# Tuning a minibinder against a Bacteroidales helix-turn-helix protein

The target, an HTH cro/C1-type domain-containing protein from Bacteroidales: MEKLTPQYHEAGALSFKDRYEALDEVPTPKQEFVRRIANATERSEQTVYNWLRGVFKPDKLCKKAISHELGAPVEILFPEGQPCEQ

The starting binder, 79 residues long: SLDEEFVQKVIDIFNKYMPGEPPPEPKLVKDADGVEIPVFEGLNEILDKKADEGDDDAIKAFLDELDKAIAEYEAEKNS

Structure prediction before any mutation:
Amino acid sequence: MEKLTPQYHEAGALSFKDRYEALDEVPTPKQEFVRRIANATERSEQTVYNWLRGVFKPDKLCKKAISHELGAPVEILFPEGQPCEQ
Amino acid sequence: SLDEEFVQKVIDIFNKYMPGEPPPEPKLVKDADGVEIPVFEGLNEILDKKADEGDDDAIKAFLDELDKAIAEYEAEKNS
Repeated sequence: MEKLTPQYHEAGALSFKDRYEALDEVPTPKQEFVRRIANATERSEQTVYNWLRGVFKPDKLCKKAISHELGAPVEILFPEGQPCEQ
Repeated sequence: SLDEEFVQKVIDIFNKYMPGEPPPEPKLVKDADGVEIPVFEGLNEILDKKADEGDDDAIKAFLDELDKAIAEYEAEKNS
């Protein structure tokens, strides 16, 4: 079992409430995934969210960049006929 | 409405960067949460055609302007 060690140098002056509020600045794994894909495709995070919602689909160039970034074939990541809403 | 303005903006950007191609057909569908969203039928077929022709510059220019339109739309939704 892993434990997080407190980092007194960066958080030492924060109040109890400030420490709670600072958690809003910690990205979730899904937010990190979106940022990673946005960086790899050189598109905005909002564009990536719209791919995930199904408003748009990534083009072949973006699919290739995503495939390279994630280390998986385009055919696995974007199976033909799968709705983007999943 | 704001969604209708966004749909028209996407079509305008498409016509600007993909001259001579038939415009995509906007439709309203429901996402996995049951929320109505616009989708643009036919768009990716044209983007894929441009990729197959090696016209990466047209695709990039379209996507660059589309990113700006998406950012404006999202900013107005949240204002």

The site spans the target's Glu42 to Lys60. A helix presents Gln46, Thr47, Asn50 and Arg53, while loops supply Arg43, Val55, Phe56, Lys57 and Asp59. The starting binder surrounds target Phe56 with hydrophobic side chains and forms salt bridges to target Arg43, Arg53 and Lys60.

All structures and binding effects here are computed, not measured, and may be mistaken. Each design mutates the current lead, the best binder so far, and is compared with it.

## 1. Leu63 to Asp

Leu63, in the binder's third helix, packs against target Arg43 and hydrogen-bonds to it through the backbone. The predicted effect of Asp is detrimental, so the starting binder remains the lead.

Asp63 forms a salt bridge with Arg43, but binder Asp67 loses its own, despite gaining a hydrogen bond to target Ser44. The new carboxylate also sits near target Asp59, so the mutation probably just relocates a salt bridge while adding repulsion.

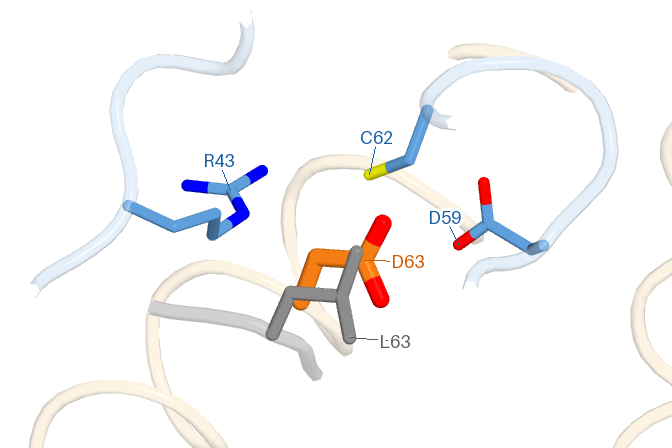
Leu63 to Asp beside target Arg43, Asp59 and Cys62, with the old side chain gray, the new one orange and target residues blue. Each close-up shows one of several predicted models, with close polar atoms joined by dashes; some don't hold up in repeat predictions, and the text doesn't count them.

## 2. Asp56 to Glu

Asp56, also in helix 3, rests against target Leu61. Versus the current lead, the Glu variant is predicted to be the stronger binder, and it takes over.

Glu56 keeps that contact, while binder Ala51 gains packing on Leu61 and binder Asp48 a hydrogen bond to the backbone of target Lys60. The longer side chain may let this edge settle more snugly.

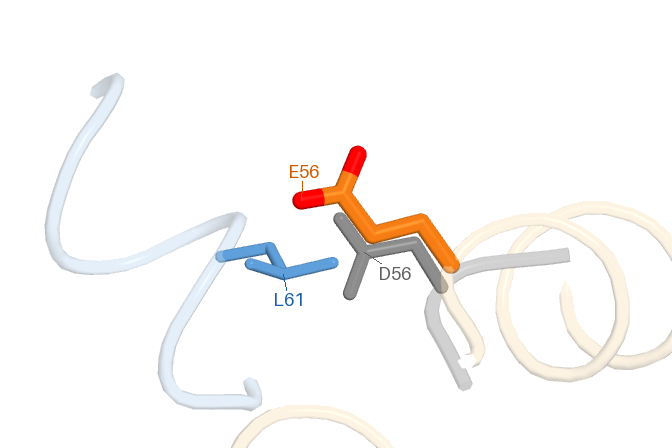
Asp56 to Glu beside target Leu61.

## 3. Asp33 to Asn

Asp33 lies in a binder loop without steady target contact. With Asn, predicted binding is essentially unchanged, and the lead stays.

Asn33 makes no lasting contact either, so the charge here seems to matter little.

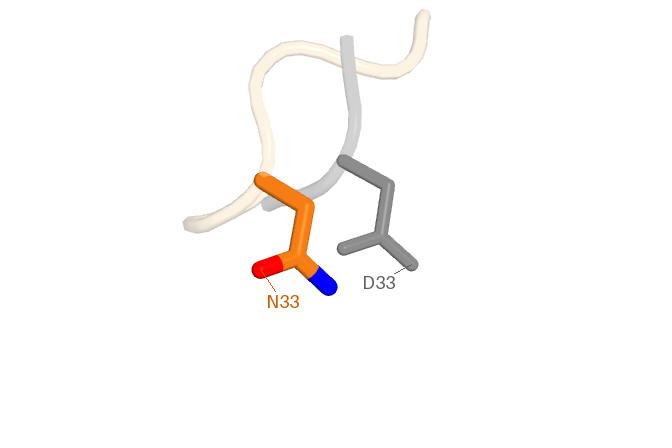
Asp33 to Asn, with no target residue close enough to draw.

## 4. Pro23 to Leu

Pro23 is another loop residue with no stable hold on the target. Per the model, Leu severely impairs recognition, and it is dropped.

The variant cannot be placed confidently on the target. Removing proline frees the backbone, but no interface contact explains this result.

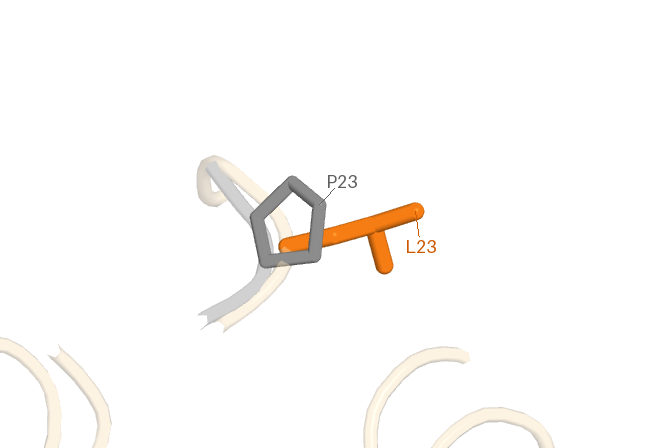
Pro23 to Leu, with no target residue near enough to show.

## 5. Glu25 to Gly

Glu25, in the binder's first strand, makes no sustained target contact. Applied to the current lead, Gly is predicted to strongly disfavor binding and is discarded.

Gly25 has no steady contacts either. Glycine is flexible and generally suits strands poorly, so the cost may lie in the binder's fold.

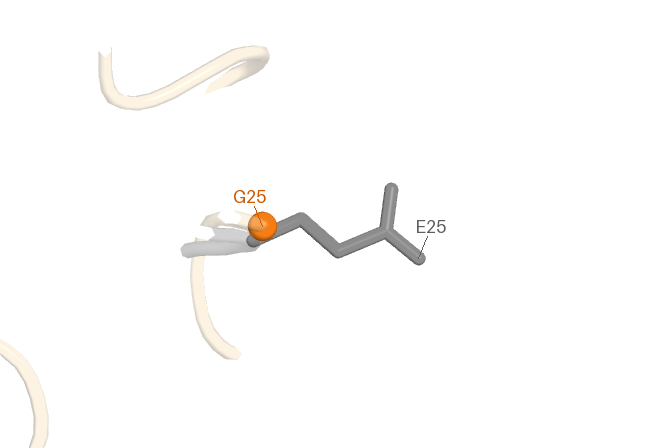
Glu25 to Gly, with no target residue within drawing range.

## 6. Pro38 to Ala

Pro38, in strand 2, grazes target Val55. The modelled effect of Ala is highly detrimental, so the lead stands.

Ala38 still grazes Val55 and binder Val39 now packs there, while binder Ile70 loses target Thr47. These small changes hardly account for the drop; proline's rigidity may help shape this strand.

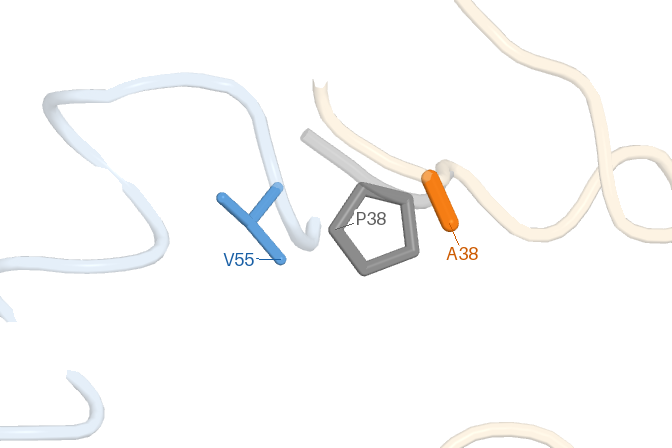
Pro38 to Ala beside target Val55.

## 7. Pro26 to Leu

Pro26, in strand 1, has no regular contact with the target. The Leu variant is predicted to bind more strongly and becomes the current lead.

Leu26 makes no steady contact itself, but the pose shifts. Binder Phe40 now packs on target Val55 and forms a backbone-to-backbone hydrogen bond with it. Binder Phe6 and Val10 leave target Phe56, binder Ile37 loses its packing on Val55, and binder Asp48 approaches the like-charged target Asp59. The gain is probably indirect, with the new backbone pairing helping to outweigh these costs.

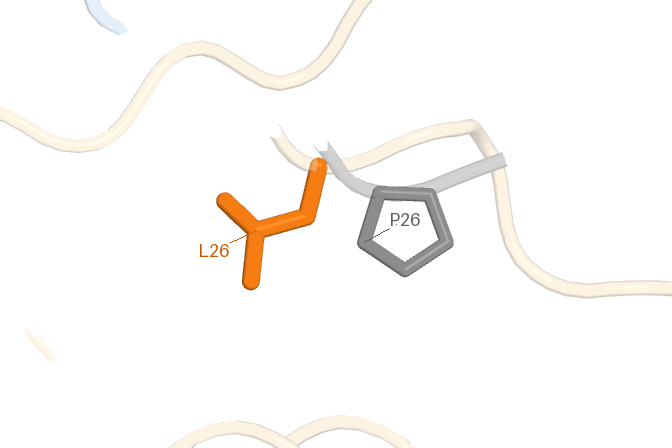
Pro26 to Leu, with no target residue close enough to appear.

## 8. Asp67 to Tyr

In the shifted pose, Asp67 of helix 3 packs on target Gln46 and Thr47, hydrogen-bonding to Asn50 and to Thr47's side chain and backbone. With Tyr, predicted binding is greatly weakened, and the lead is retained.

No reliable pose emerges. A bulky ring probably cannot fit where a short polar group makes these bonds.

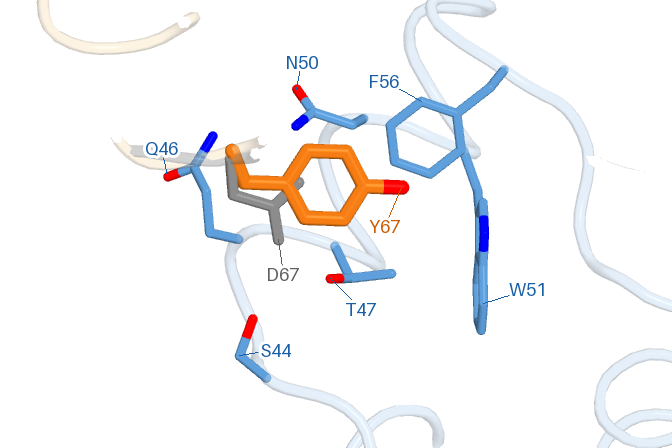
Asp67 to Tyr, laid onto the lead's pose, with target Ser44, Gln46, Thr47, Asn50, Trp51 and Phe56.

## 9. Ile70 to Tyr

Ile70, one turn further along, lightly touches target Asn50, Arg53, Val55 and Phe56. Per the model, Tyr badly impairs recognition and is not kept.

Again the complex has no trustworthy arrangement. Although its contacts are light, Ile70 may occupy a space too confined for tyrosine.

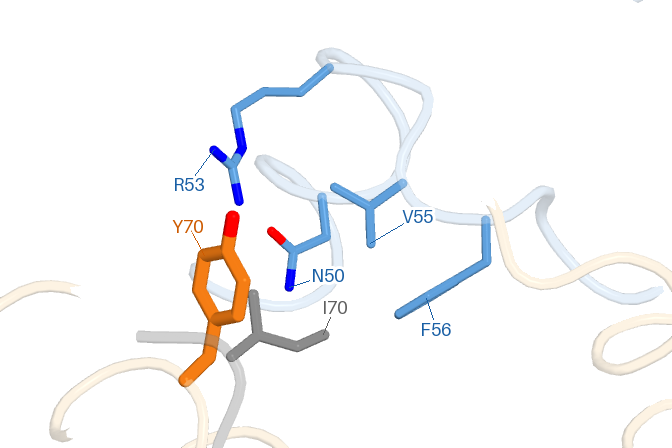
Ile70 to Tyr, overlaid on the lead's pose, with target Asn50, Arg53, Val55 and Phe56.

## 10. Asp48 to Glu

Asp48, in helix 2, packs on target Lys60, hydrogen-bonds to its backbone and lies near target Asp59. Applied to the current lead, Glu disfavors binding in the model and is set aside.

Glu48 retains the Lys60 contacts and packs on Asp59, but binder Ala51 loses target Leu61. The extra length may nudge the helix away.

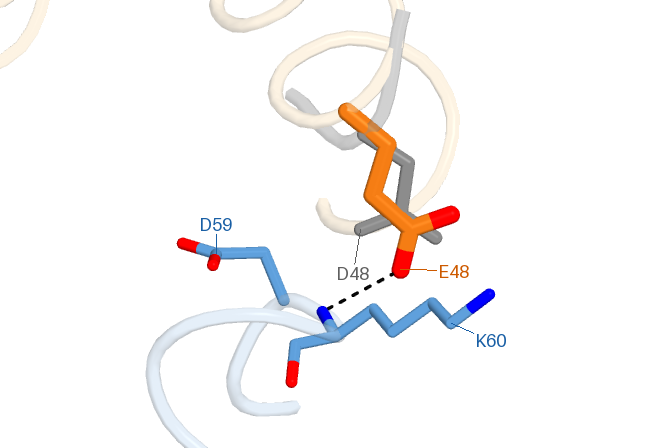
Asp48 to Glu beside target Asp59 and Lys60.

## 11. Ile37 to Arg

Ile37, in strand 2, only brushes target Arg53. The predicted effect of Arg is roughly neutral, leaving the lead in place.

Arg37 puts a positive charge near Arg53 at little apparent cost, perhaps because these flexible side chains can turn toward solvent.

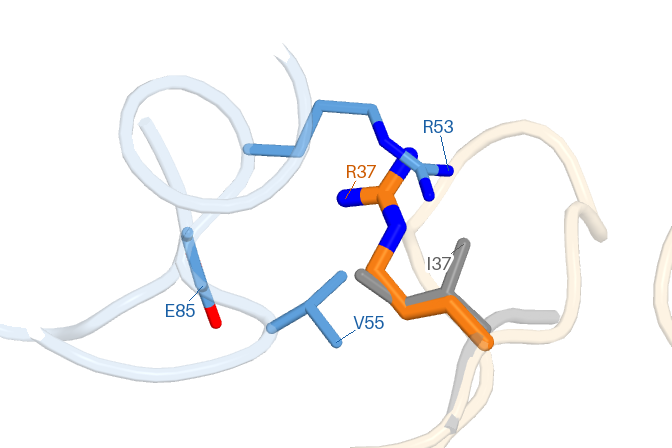
Ile37 to Arg with target Arg53, Val55 and Glu85.

## 12. Asp48 to Asn, Glu56 to Asp and Asp67 to Asn

Binder Asp48 holds target Lys60, Glu56 now forms a salt bridge with target Arg43, and Asp67 bonds to target Thr47 and Asn50. Versus the current lead, this variant is probably a much weaker binder, and it is abandoned.

Its pose is uncertain. Disturbing three polar anchors together may be too much, but no single mutation can be blamed.

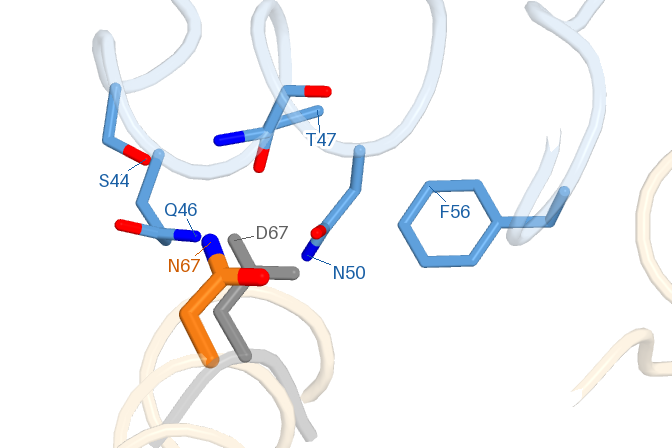
Asp67 to Asn, laid onto the lead's pose, with target Ser44, Gln46, Thr47, Asn50 and Phe56.

## 13. Leu47 to Tyr

Leu47, in helix 2, makes glancing contact with target Asp59. With Tyr, computed binding falls sharply, so Leu stays.

Tyr47 packs more fully on Asp59, which does not explain the loss. The larger ring may disturb the binder's own helix packing.

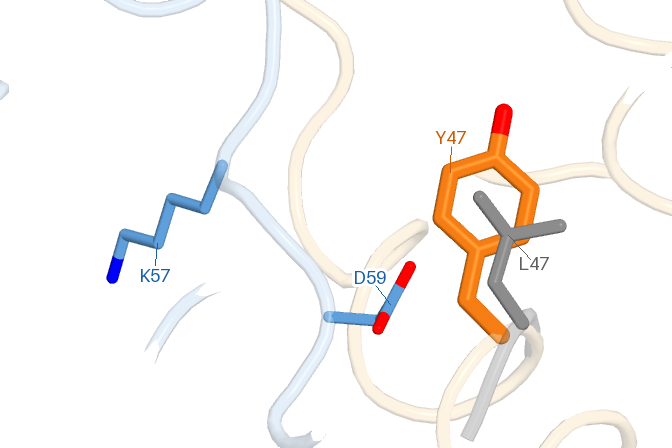
Leu47 to Tyr beside target Lys57 and Asp59.

## 14. Asp67 to Glu, Ile70 to Val and Glu74 to Asp

Along helix 3, Asp67 bonds to target Thr47 and Asn50, Ile70 skims the patch around target Val55, and Glu74 forms a salt bridge with target Arg53. Per the model, the three mutations greatly impair recognition, and none is kept.

No convincing pose is found. Each mutation preserves chemistry but alters length, suggesting that reach matters on this face, though their effects cannot be separated.

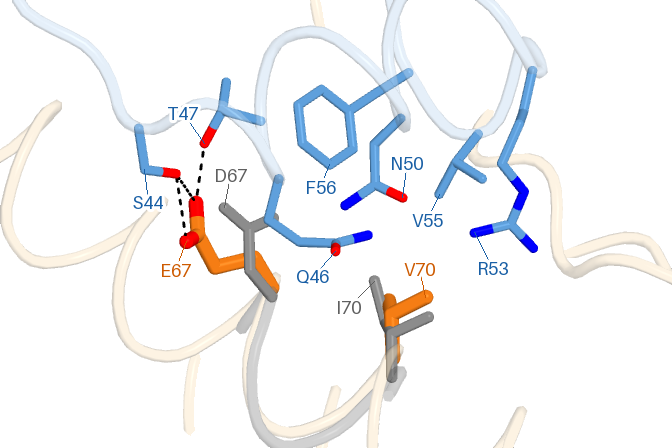
Asp67 to Glu and Ile70 to Val with target Ser44, Gln46, Thr47, Asn50, Arg53, Val55 and Phe56.

## 15. Ile70 to Leu, Glu74 to Leu and Ala75 to Arg

In the same helix, Ile70 lightly meets the target's Val55 patch, Glu74 pairs with target Arg53, and Ala75 has no steady contact. Applied together, these mutations are expected to strongly disfavor binding, so the lead holds.

Leu70 packs on Val55, Leu74 only grazes Arg53, and Arg75 finds no lasting partner. The lost salt bridge is a plausible cause, but it is not tested alone.

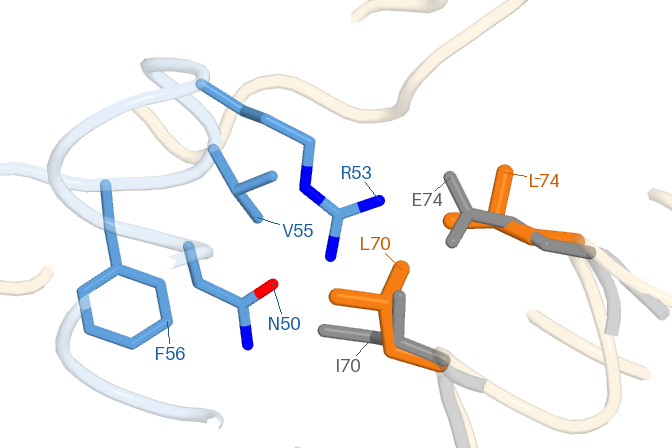
Ile70 to Leu and Glu74 to Leu with target Asn50, Arg53, Val55 and Phe56.

## 16. Asp3 to Ser, Pro23 to Leu and Asp67 to Asn

Binder loop residues Asp3 and Pro23 lack steady target contacts, while Asp67 engages target Gln46, Thr47 and Asn50. The predicted effect of the combination is favorable, making it the new lead.

Ser3 and Leu23 gain no steady contacts. Asn67, similar in size to Asp, still packs on Gln46 and hydrogen-bonds to Thr47 and Asn50, though it loses the bond to Thr47's backbone. The contacts do not explain the gain, and no one mutation can take credit. Leu23 and Asn67 both appeared in much poorer designs, so their effects probably depend on the surrounding sequence.

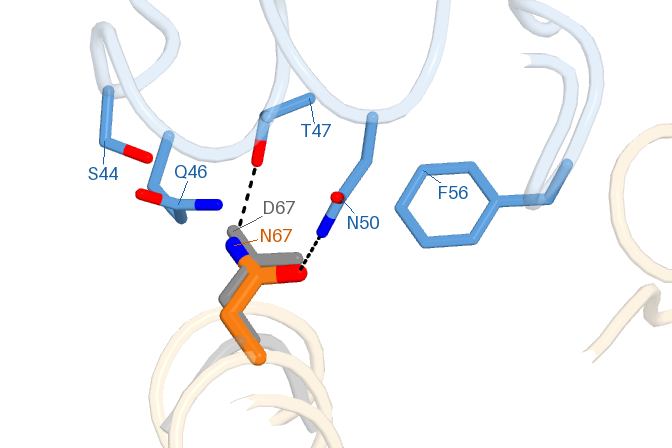
Asp67 to Asn with target Ser44, Gln46, Thr47, Asn50 and Phe56.

## What this target wants

Design 16 is the overall best: SLSEEFVQKVIDIFNKYMPGEPLPELKLVKDADGVEIPVFEGLNEILDKKADEGDEDAIKAFLDELNKAIAEYEAEKNS

It carries Asp3 to Ser, Pro23 to Leu, Pro26 to Leu, Asp56 to Glu and Asp67 to Asn. Its interface is confidently modelled, and its predicted binding far exceeds that of the start.

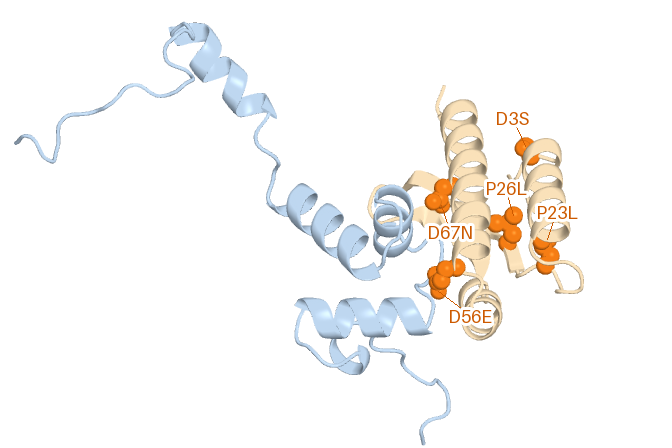
The final complex, with the target pale blue, the binder pale orange and side chains that differ from the start as orange spheres.

The predictions favor a hydrophobic cradle for target Phe56, made of binder Phe40, Leu43, Leu63 and Leu66, with Phe40 also pairing backbones with target Val55. Binder position 67 suits a short polar side chain, Asn or Asp, that bonds to target Thr47 and Asn50.

Around this center, they favor complementary charges: binder Glu56 with target Arg43, binder Lys60 with target Glu42, and binder Glu74 with target Arg53. Binder Asp48 appears better sized than Glu for its place at the backbone of target Lys60.

They disfavor tyrosine at binder positions 47, 67 and 70, Asp at 63, Gly at 25 and Ala at 38, as well as resizing several helix 3 contacts at once. Positions 33 and 37 tolerate the changes tried. Residues away from the interface deserve attention too, since Leu26 appears to improve the pose without steadily touching the target.